# Shaping a nanobody interface against a HicB-like protein

The starting design is a 123-residue nanobody that the model cannot place with confidence on its target, a HicB-like protein from Pasteurellaceae. Every structure and every judgment of binding here comes from computation, not measurement.

Target sequence: MATKQQPNIIYIDHYPAIVSYVPELKMFRGKFLNTTGYCDFIADSVVGLYQEGKISLDEYLADCRENGIVAFEQEKQKTFTLRYDETLSELVTQQAKARGISINHLIIEAIEQHLAQRL

Starting nanobody: QVQLVESGGGLVQAGGSLRLSCAASGRTSSINSMAWFRQAPGKEREFVAAVLRGGRTIYADSVKGRFTISRDNAKNTVFLQMNSLKPEDTAVYYCAAGRGYQPVIEPEEVPYWGQGTQVTVSS

In silico complex, binder last:
């Protein structure tokens, strides 16, 4: 397991969607993340969420292909040189290996966790 | 860029029926979901029913079993058949449409609204 999954995210065909509850309808709403257009769905059960999300995703992707639209926003990456002591390097390498993830991935998780704690 | 025009409102006795229509015009190729909302005097606009691109329907609890939403995709028209009407159904009914694959259930997220049609249910 590469990262701790947030409790409100599900995956449909490996695409993440955030889920929220709609009390007025007693239903759940899903929204695919990082889409350039709207790719949302609604259901009253977990099985229904995956079914409705699959339908919405497939139609959205087909529409994007037919119209030459990029389906997901492209993130720009930033790079910098990180220098750290050999002792920390050994610990980072050991932990990344134990979790089956890259060192880059582990560092990103650490940064994200630190920022979430201060909010 | 999208215009929605409602029709079919009016005065009806409790227990009666009405059928609302909403026709979309303009740049309708981006509309995949259509819905009905209503607003009674002194109240906030509330969701009534929606139909998604695939024909799946969603209803507010207060209208389940009494109202039926349907859609003519070829004409970009949505209908609301309202049966067993009650005085509390009295409101201005608004047609709504969403872009993409949005279920159109939150009024704050609705990009396109009609002007509304009055429905009055007498006791």

Numbering runs sequentially along each chain, not by an antibody scheme. All changes are in the nanobody, and target residues are identified as such.

## 1. Q102S, V104G and E106D

The first variant shortens three CDR3 side chains, none with a defined partner in the starting design. Predicted binding is about the same. The placement remains uncertain, leaving no contacts to interpret, and the starting design is retained.

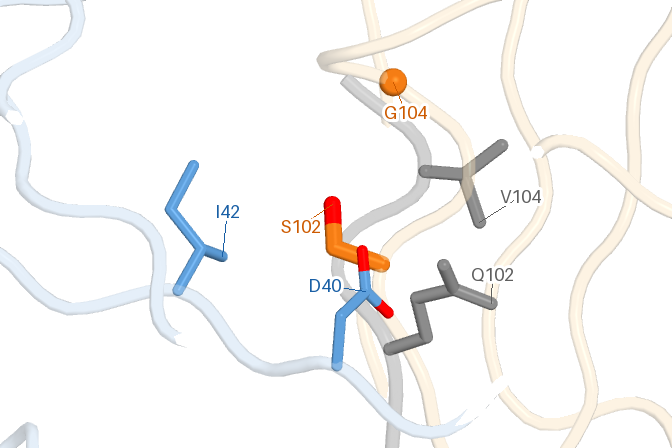
Q102S and V104G near target D40 and I42, with the old binder laid onto the new pose, old side chains gray, new ones orange and target residues blue. In every panel, a dashed line is a polar contact in that particular model; a bond that most other predictions lack is treated as absent in the text.

## 2. G100N and P103W

These changes replace a flexible glycine and a rigid proline in CDR3, again without established contacts. The variant is more likely to bind, by the model, and becomes the best design so far. N100 grazes target Y38, Y60 and D63, while W103 rests against target D40 and I42 and hydrogen-bonds to D40 through its backbone. Replacing proline frees a backbone NH, which may explain the gain, though neither change is tested alone.

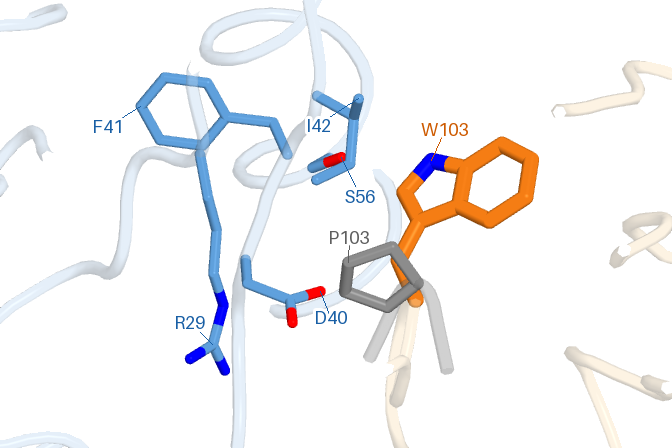
P103W with target R29, D40, F41, I42 and S56.

## 3. I58S, I105V and E106Y

In CDR2, I58 lies against target L25 and I42. In CDR3, I105 brushes those residues and target R29, which E106 also just reaches. Predicted binding is reduced, and the changes are dropped. No reliable placement remains, perhaps because shrinking both isoleucines removes cover from a hydrophobic patch.

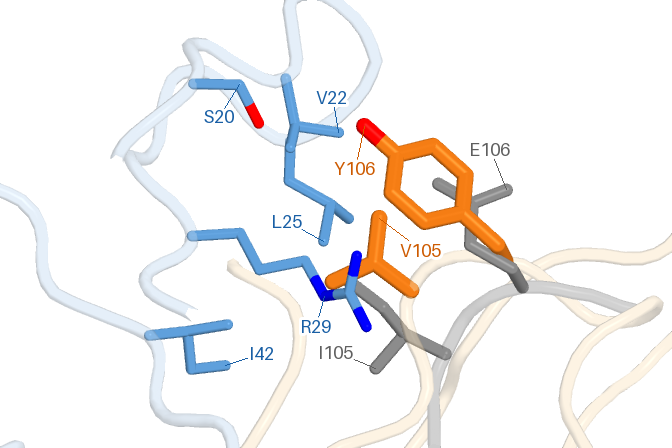
I105V and E106Y with target V22, L25, R29 and I42.

## 4. N32S, R99P and W103T

N32 in CDR1 skims target E59, R99 in CDR3 has no lasting partner, and W103 sits on target D40 and I42. Predicted binding is greatly improved, and all three changes carry forward.

T103 keeps the backbone bond, adds another hydrogen bond to target D40 and extends its packing to F41. Nanobody R53 also engages target E52 and I55. Threonine favors extended backbones and plausibly suits this target strand, but S32 and P99, though lacking steady contacts, could help by shaping the loops.

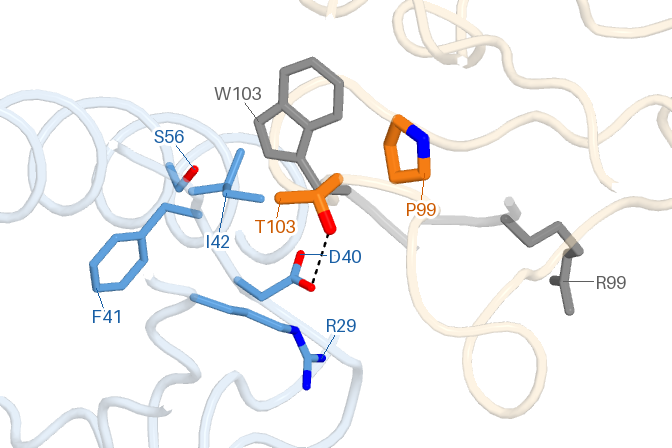
W103T and R99P with target R29, D40, F41 and I42.

## 5. R27K, Y101F and T103R

R27 in CDR1 just reaches target N67. Y101 nestles among target C39, S56, E59, Y60 and D63, hydrogen-bonding to D63 and pairing backbones with D40, which T103 also holds. The model finds this variant far less likely to bind, and it is discarded. It has no dependable pose. Losing the tyrosine hydroxyl and bringing a positive charge near target R29 are both possible causes.

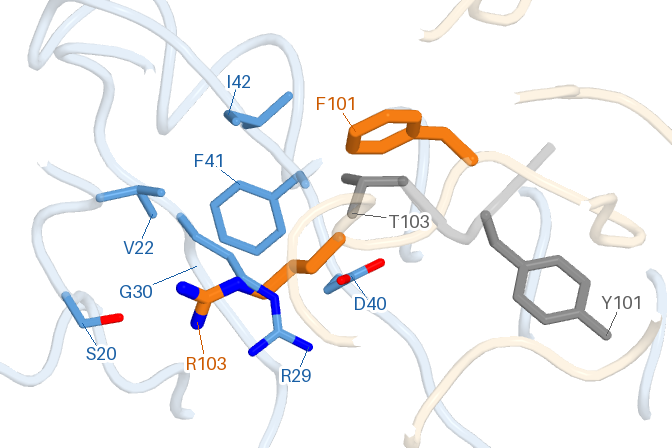
T103R and Y101F laid onto the earlier design's pose, with target R29, D40, F41 and I42.

## 6. R53G and N100G

R53 in CDR2 forms a salt bridge with target E52, hydrogen-bonds to its backbone and to S56, and leans on I55. N100 hydrogen-bonds to target E59 on the same helix. Predicted binding is essentially unchanged, so the best design so far stands.

G53 has no steady contact, and G100 only grazes target E59. New contacts may compensate: nanobody R56, D61 and Y101 gain interactions with target E52, K26 and S56, respectively. Even a well-connected side chain can be dispensable.

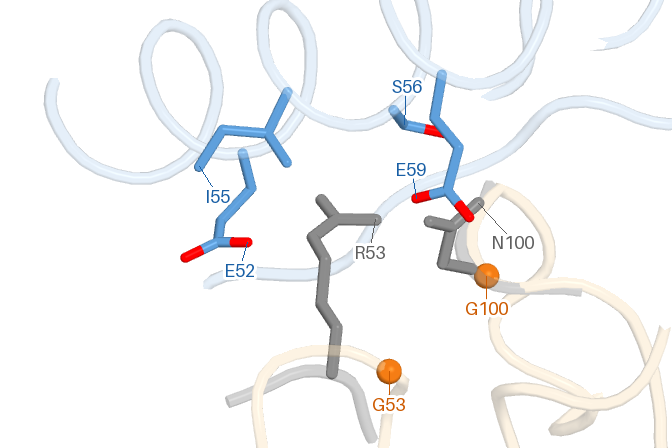
R53G and N100G with target E52, I55, S56 and E59.

## 7. T103V and E109K

T103 lies along target D40 to I42. E109 in CDR3 forms salt bridges with target R29 and K31 and touches Y38, but sits near the similarly charged D40. The variant is about as likely to bind, by the model, and is not adopted.

V103 retains the backbone bond and packing, suggesting that the threonine hydroxyl is optional. K109 still touches target Y38, while nanobody E106 gains a salt bridge to target R29 and a hydrogen bond to Y38, possibly offsetting the lost bridges.

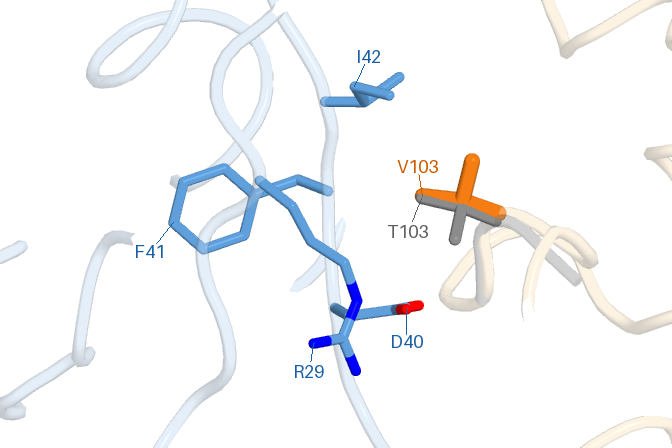
T103V with target R29, D40, F41 and I42.

## 8. R27S and Q102Y

R27 has only its glancing contact with target N67, whereas Q102 rests on target Y38 and hydrogen-bonds to its backbone. Predicted binding is reduced, and neither change is kept. S27 makes no lasting contact, and Y102 keeps the packing without the bond. That loss, along with the salt bridges of nanobody E109, may account for the decline.

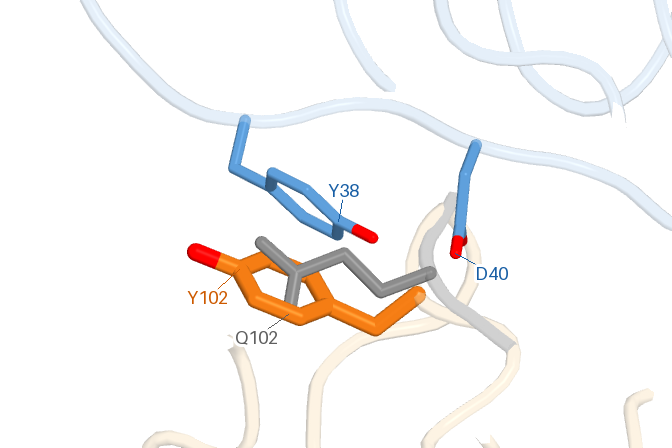
Q102Y with target Y38 and D40.

## 9. R53H and E109L

Both original residues form salt bridges, R53 with target E52 and E109 with target R29 and K31. Predicted binding is sharply reduced, and the variant is set aside. The model no longer settles on a placement. Each position has already lost its bridges without penalty, so those contacts alone do not explain the result.

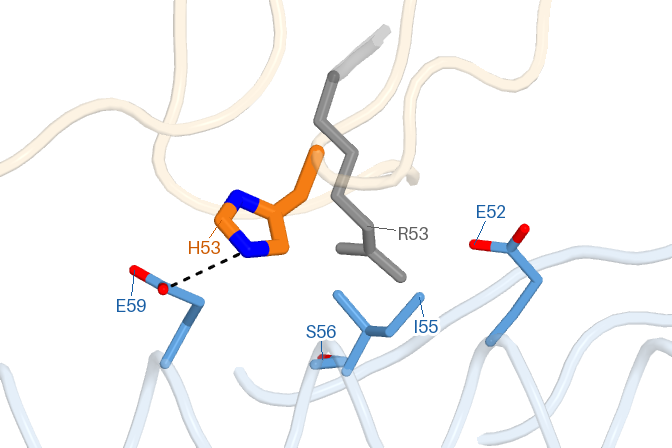
R53H with target E52, I55, S56 and E59.

## 10. V104L and E109T

V104 has no persistent target contact, and E109 lies among target R29, K31, Y38 and D40. Predicted binding is improved, making this the best design so far. L104 likewise has no steady partner, T109 keeps only the packing against target Y38, and framework D61 gains contact with target K26. A neutral residue may relieve repulsion from target D40, or leucine may support the loop; the two effects are not separated.

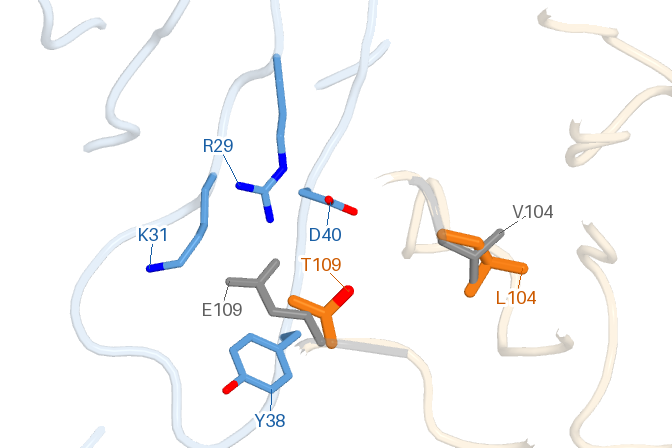
E109T and V104L with target R29, K31, Y38 and D40.

## 11. L52I, R53D and T103P

L52 in CDR2 brushes target I42, R53 holds the target helix around E52, and T103 bonds to target D40. By the model, binding is much less likely, and the changes are rejected. I52 has no steady contact, D53 lies near the like charge of target E59, and P103 packs without hydrogen bonds. Nanobody Q102 also loses its bond to target Y38. Repulsion and proline's missing NH probably both contribute.

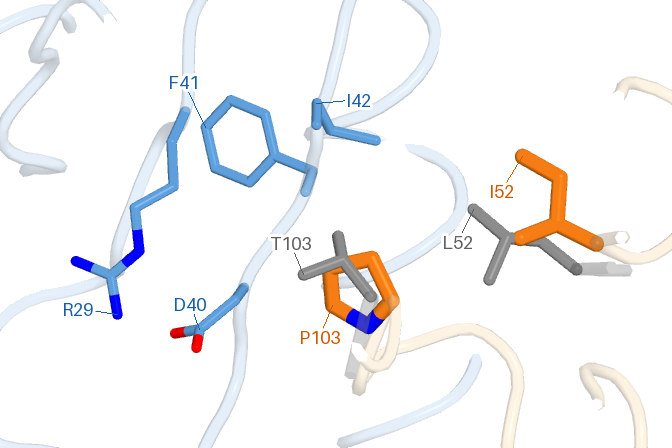
T103P and L52I with target R29, D40, F41 and I42.

## 12. R56N and T103K

R56 in CDR2 hydrogen-bonds to the backbone of target I42 and forms a salt bridge with E52, while T103 lies along target D40 to I42. Predicted binding is greatly reduced, so both original residues stay. The variant cannot be placed reliably. Asparagine may be too short to span strand and helix, and lysine may fit poorly near target R29.

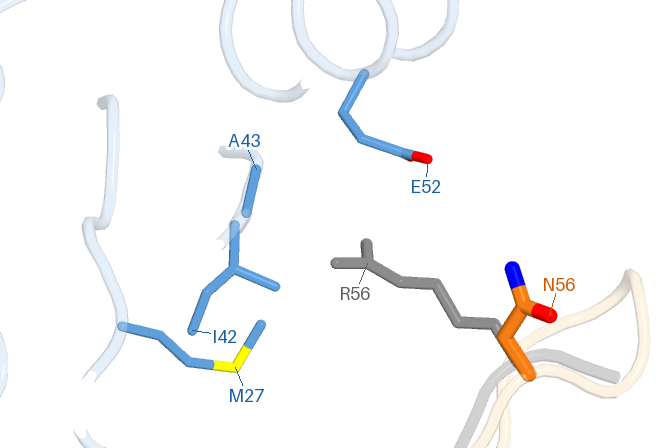
R56N laid onto the earlier design's pose, with target M27, I42, A43 and E52.

## 13. R53Y and T109W

Aromatic residues replace R53, which contacts target E52, I55 and S56, and T109, which touches target Y38. The variant is less likely to bind, by the model, and is not retained. Y53 finds no steady partner, while W109 still meets target Y38. Nanobody I58 and E106 lose contact with target M27 and R29, respectively, suggesting that the added bulk disturbs the wider fit.

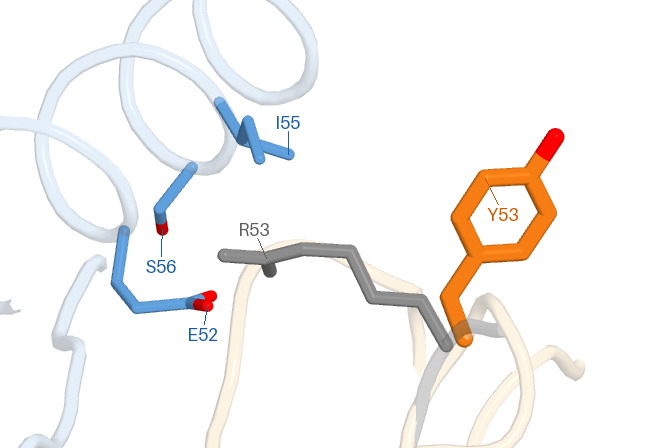
R53Y with target E52, I55 and S56.

## 14. Y101H and T109S

Y101 lies against the target helix from S56 to D63, and T109 against target Y38. Predicted binding is reduced, leaving the best design so far in place. H101 keeps the bonds to target D40 and D63 and adds others to Y38 and S56, but stops packing against C39 and D63. S109 still touches target Y38, while nanobody R53 and N100 lose hydrogen bonds to the helix. The smaller ring may fill this site less well.

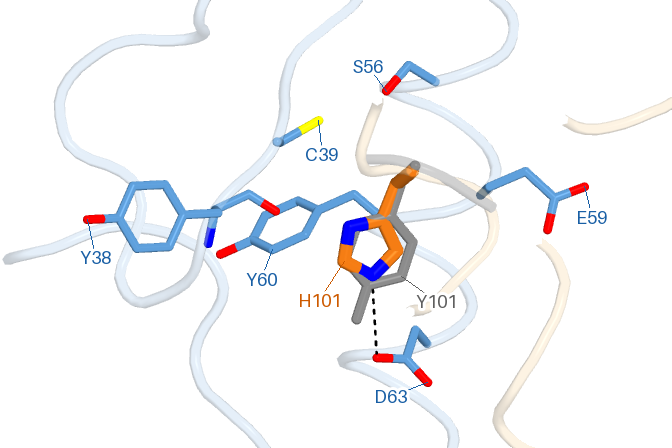
Y101H with target Y38, C39, S56, E59, Y60 and D63.

## 15. R53K, Y59V and I105L

R53 engages the target helix, Y59 in CDR2 grazes target L25, and I105 sits against target L25, R29 and I42. The model makes binding far less likely, and nothing carries forward. With no trustworthy pose, the cause is unclear. Lysine preserves charge and leucine preserves hydrophobicity, so side-chain shape, or the loss of the Y59 ring, may matter.

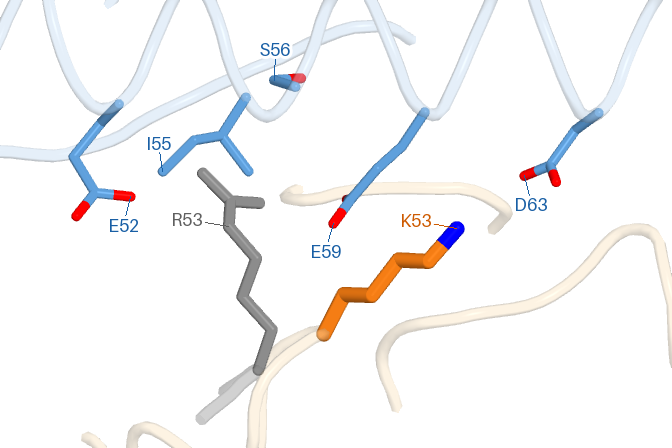
R53K with target E52, I55, S56, E59 and D63.

## 16. Y101K, T103D and E106G

Y101 and T103 both hydrogen-bond to target D40, and E106 rests against target R29. Predicted binding is strongly reduced, and the variant is discarded. Its placement is uncertain, plausibly because it removes the aromatic anchor while putting a negative charge beside target D40.

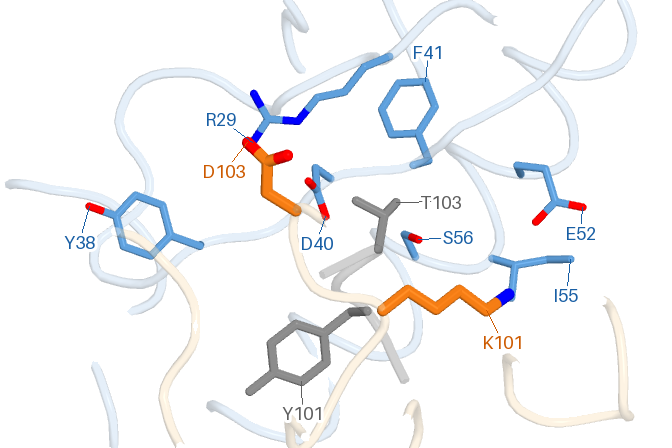
Y101K and T103D laid onto the earlier design's pose, with target R29, Y38, D40, F41 and S56.

## 17. I58L, Y101Q and T103I

I58 covers target L25, M27 and I42, Y101 lies against the target helix, and T103 follows the adjacent strand. This variant is much less likely to bind, by the model, and is dropped.

L58 loses target L25. Q101 keeps its backbone pairing but leaves the helix for target Y38, and I103 bonds through its backbone to target R29 instead of D40. Nanobody R53 switches from target E52 to D63. The rearranged contacts seem a poor substitute for the tyrosine's packing.

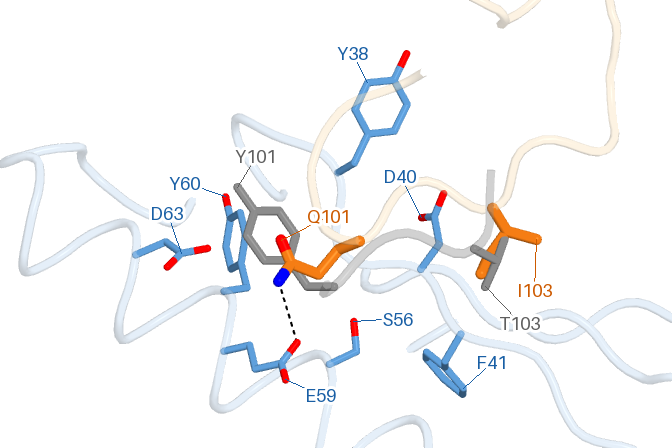
Y101Q and T103I with target Y38, D40, F41, S56, E59, Y60 and D63.

## 18. R53G and R56K

Both arginines form salt bridges with target E52, and R56 also bonds to the backbone of target I42. Predicted binding is greatly reduced, and the arginines are retained. The nanobody shifts: G53 has no steady partner, K56 pairs with target D44, and contacts with target L25 and Y38 are lost. Since R53G is tolerated in variant 6, the likely problem is losing R56, or both arginines together.

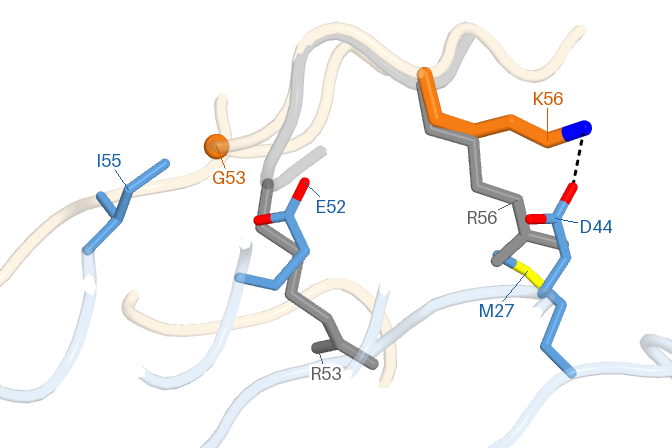
R56K and R53G with target M27, D44, E52 and I55, the old binder laid onto the new pose.

## What the predictions favor

The best design overall is variant 10, which differs from the start by N32S, R99P, G100N, P103T, V104L and E109T. Its predicted binding is far better, and its interface is modelled with confidence.

Final nanobody: QVQLVESGGGLVQAGGSLRLSCAASGRTSSISSMAWFRQAPGKEREFVAAVLRGGRTIYADSVKGRFTISRDNAKNTVFLQMNSLKPEDTAVYYCAAGPNYQTLIEPETVPYWGQGTQVTVSS

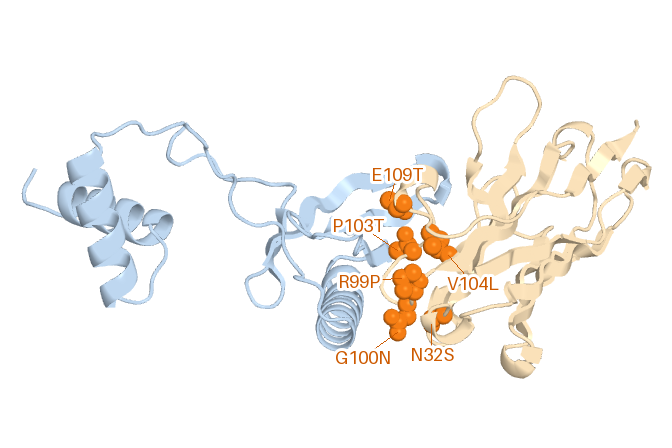
The final complex, with the target pale blue, the binder pale orange and side chains that differ from the start as orange spheres.

The predictions favor a CDR3 that runs along target D40 to I42, hydrogen-bonding to D40 through the backbones of nanobody positions 101 and 103. Tyrosine suits 101, where it also covers the target helix, and a small branched residue, threonine or valine, suits 103. Nearby, the amides N100 and Q102 bond to target E59 and Y38. Neutral threonine at 109 is favored together with leucine at 104, and salt bridges from 109 appear optional.

Around this core, the model favors isoleucines at 58 and 105 over the hydrophobic patch around target L25 and I42, and CDR2 arginine facing target E52, with R56 apparently harder to spare than R53. Because the changes come in groups, the cautions are inferences: avoid charge or proline at 103, replacing the tyrosine at 101, an acidic residue facing the acidic helix, trimming the isoleucines, and removing the arginines at 53 and 56 together.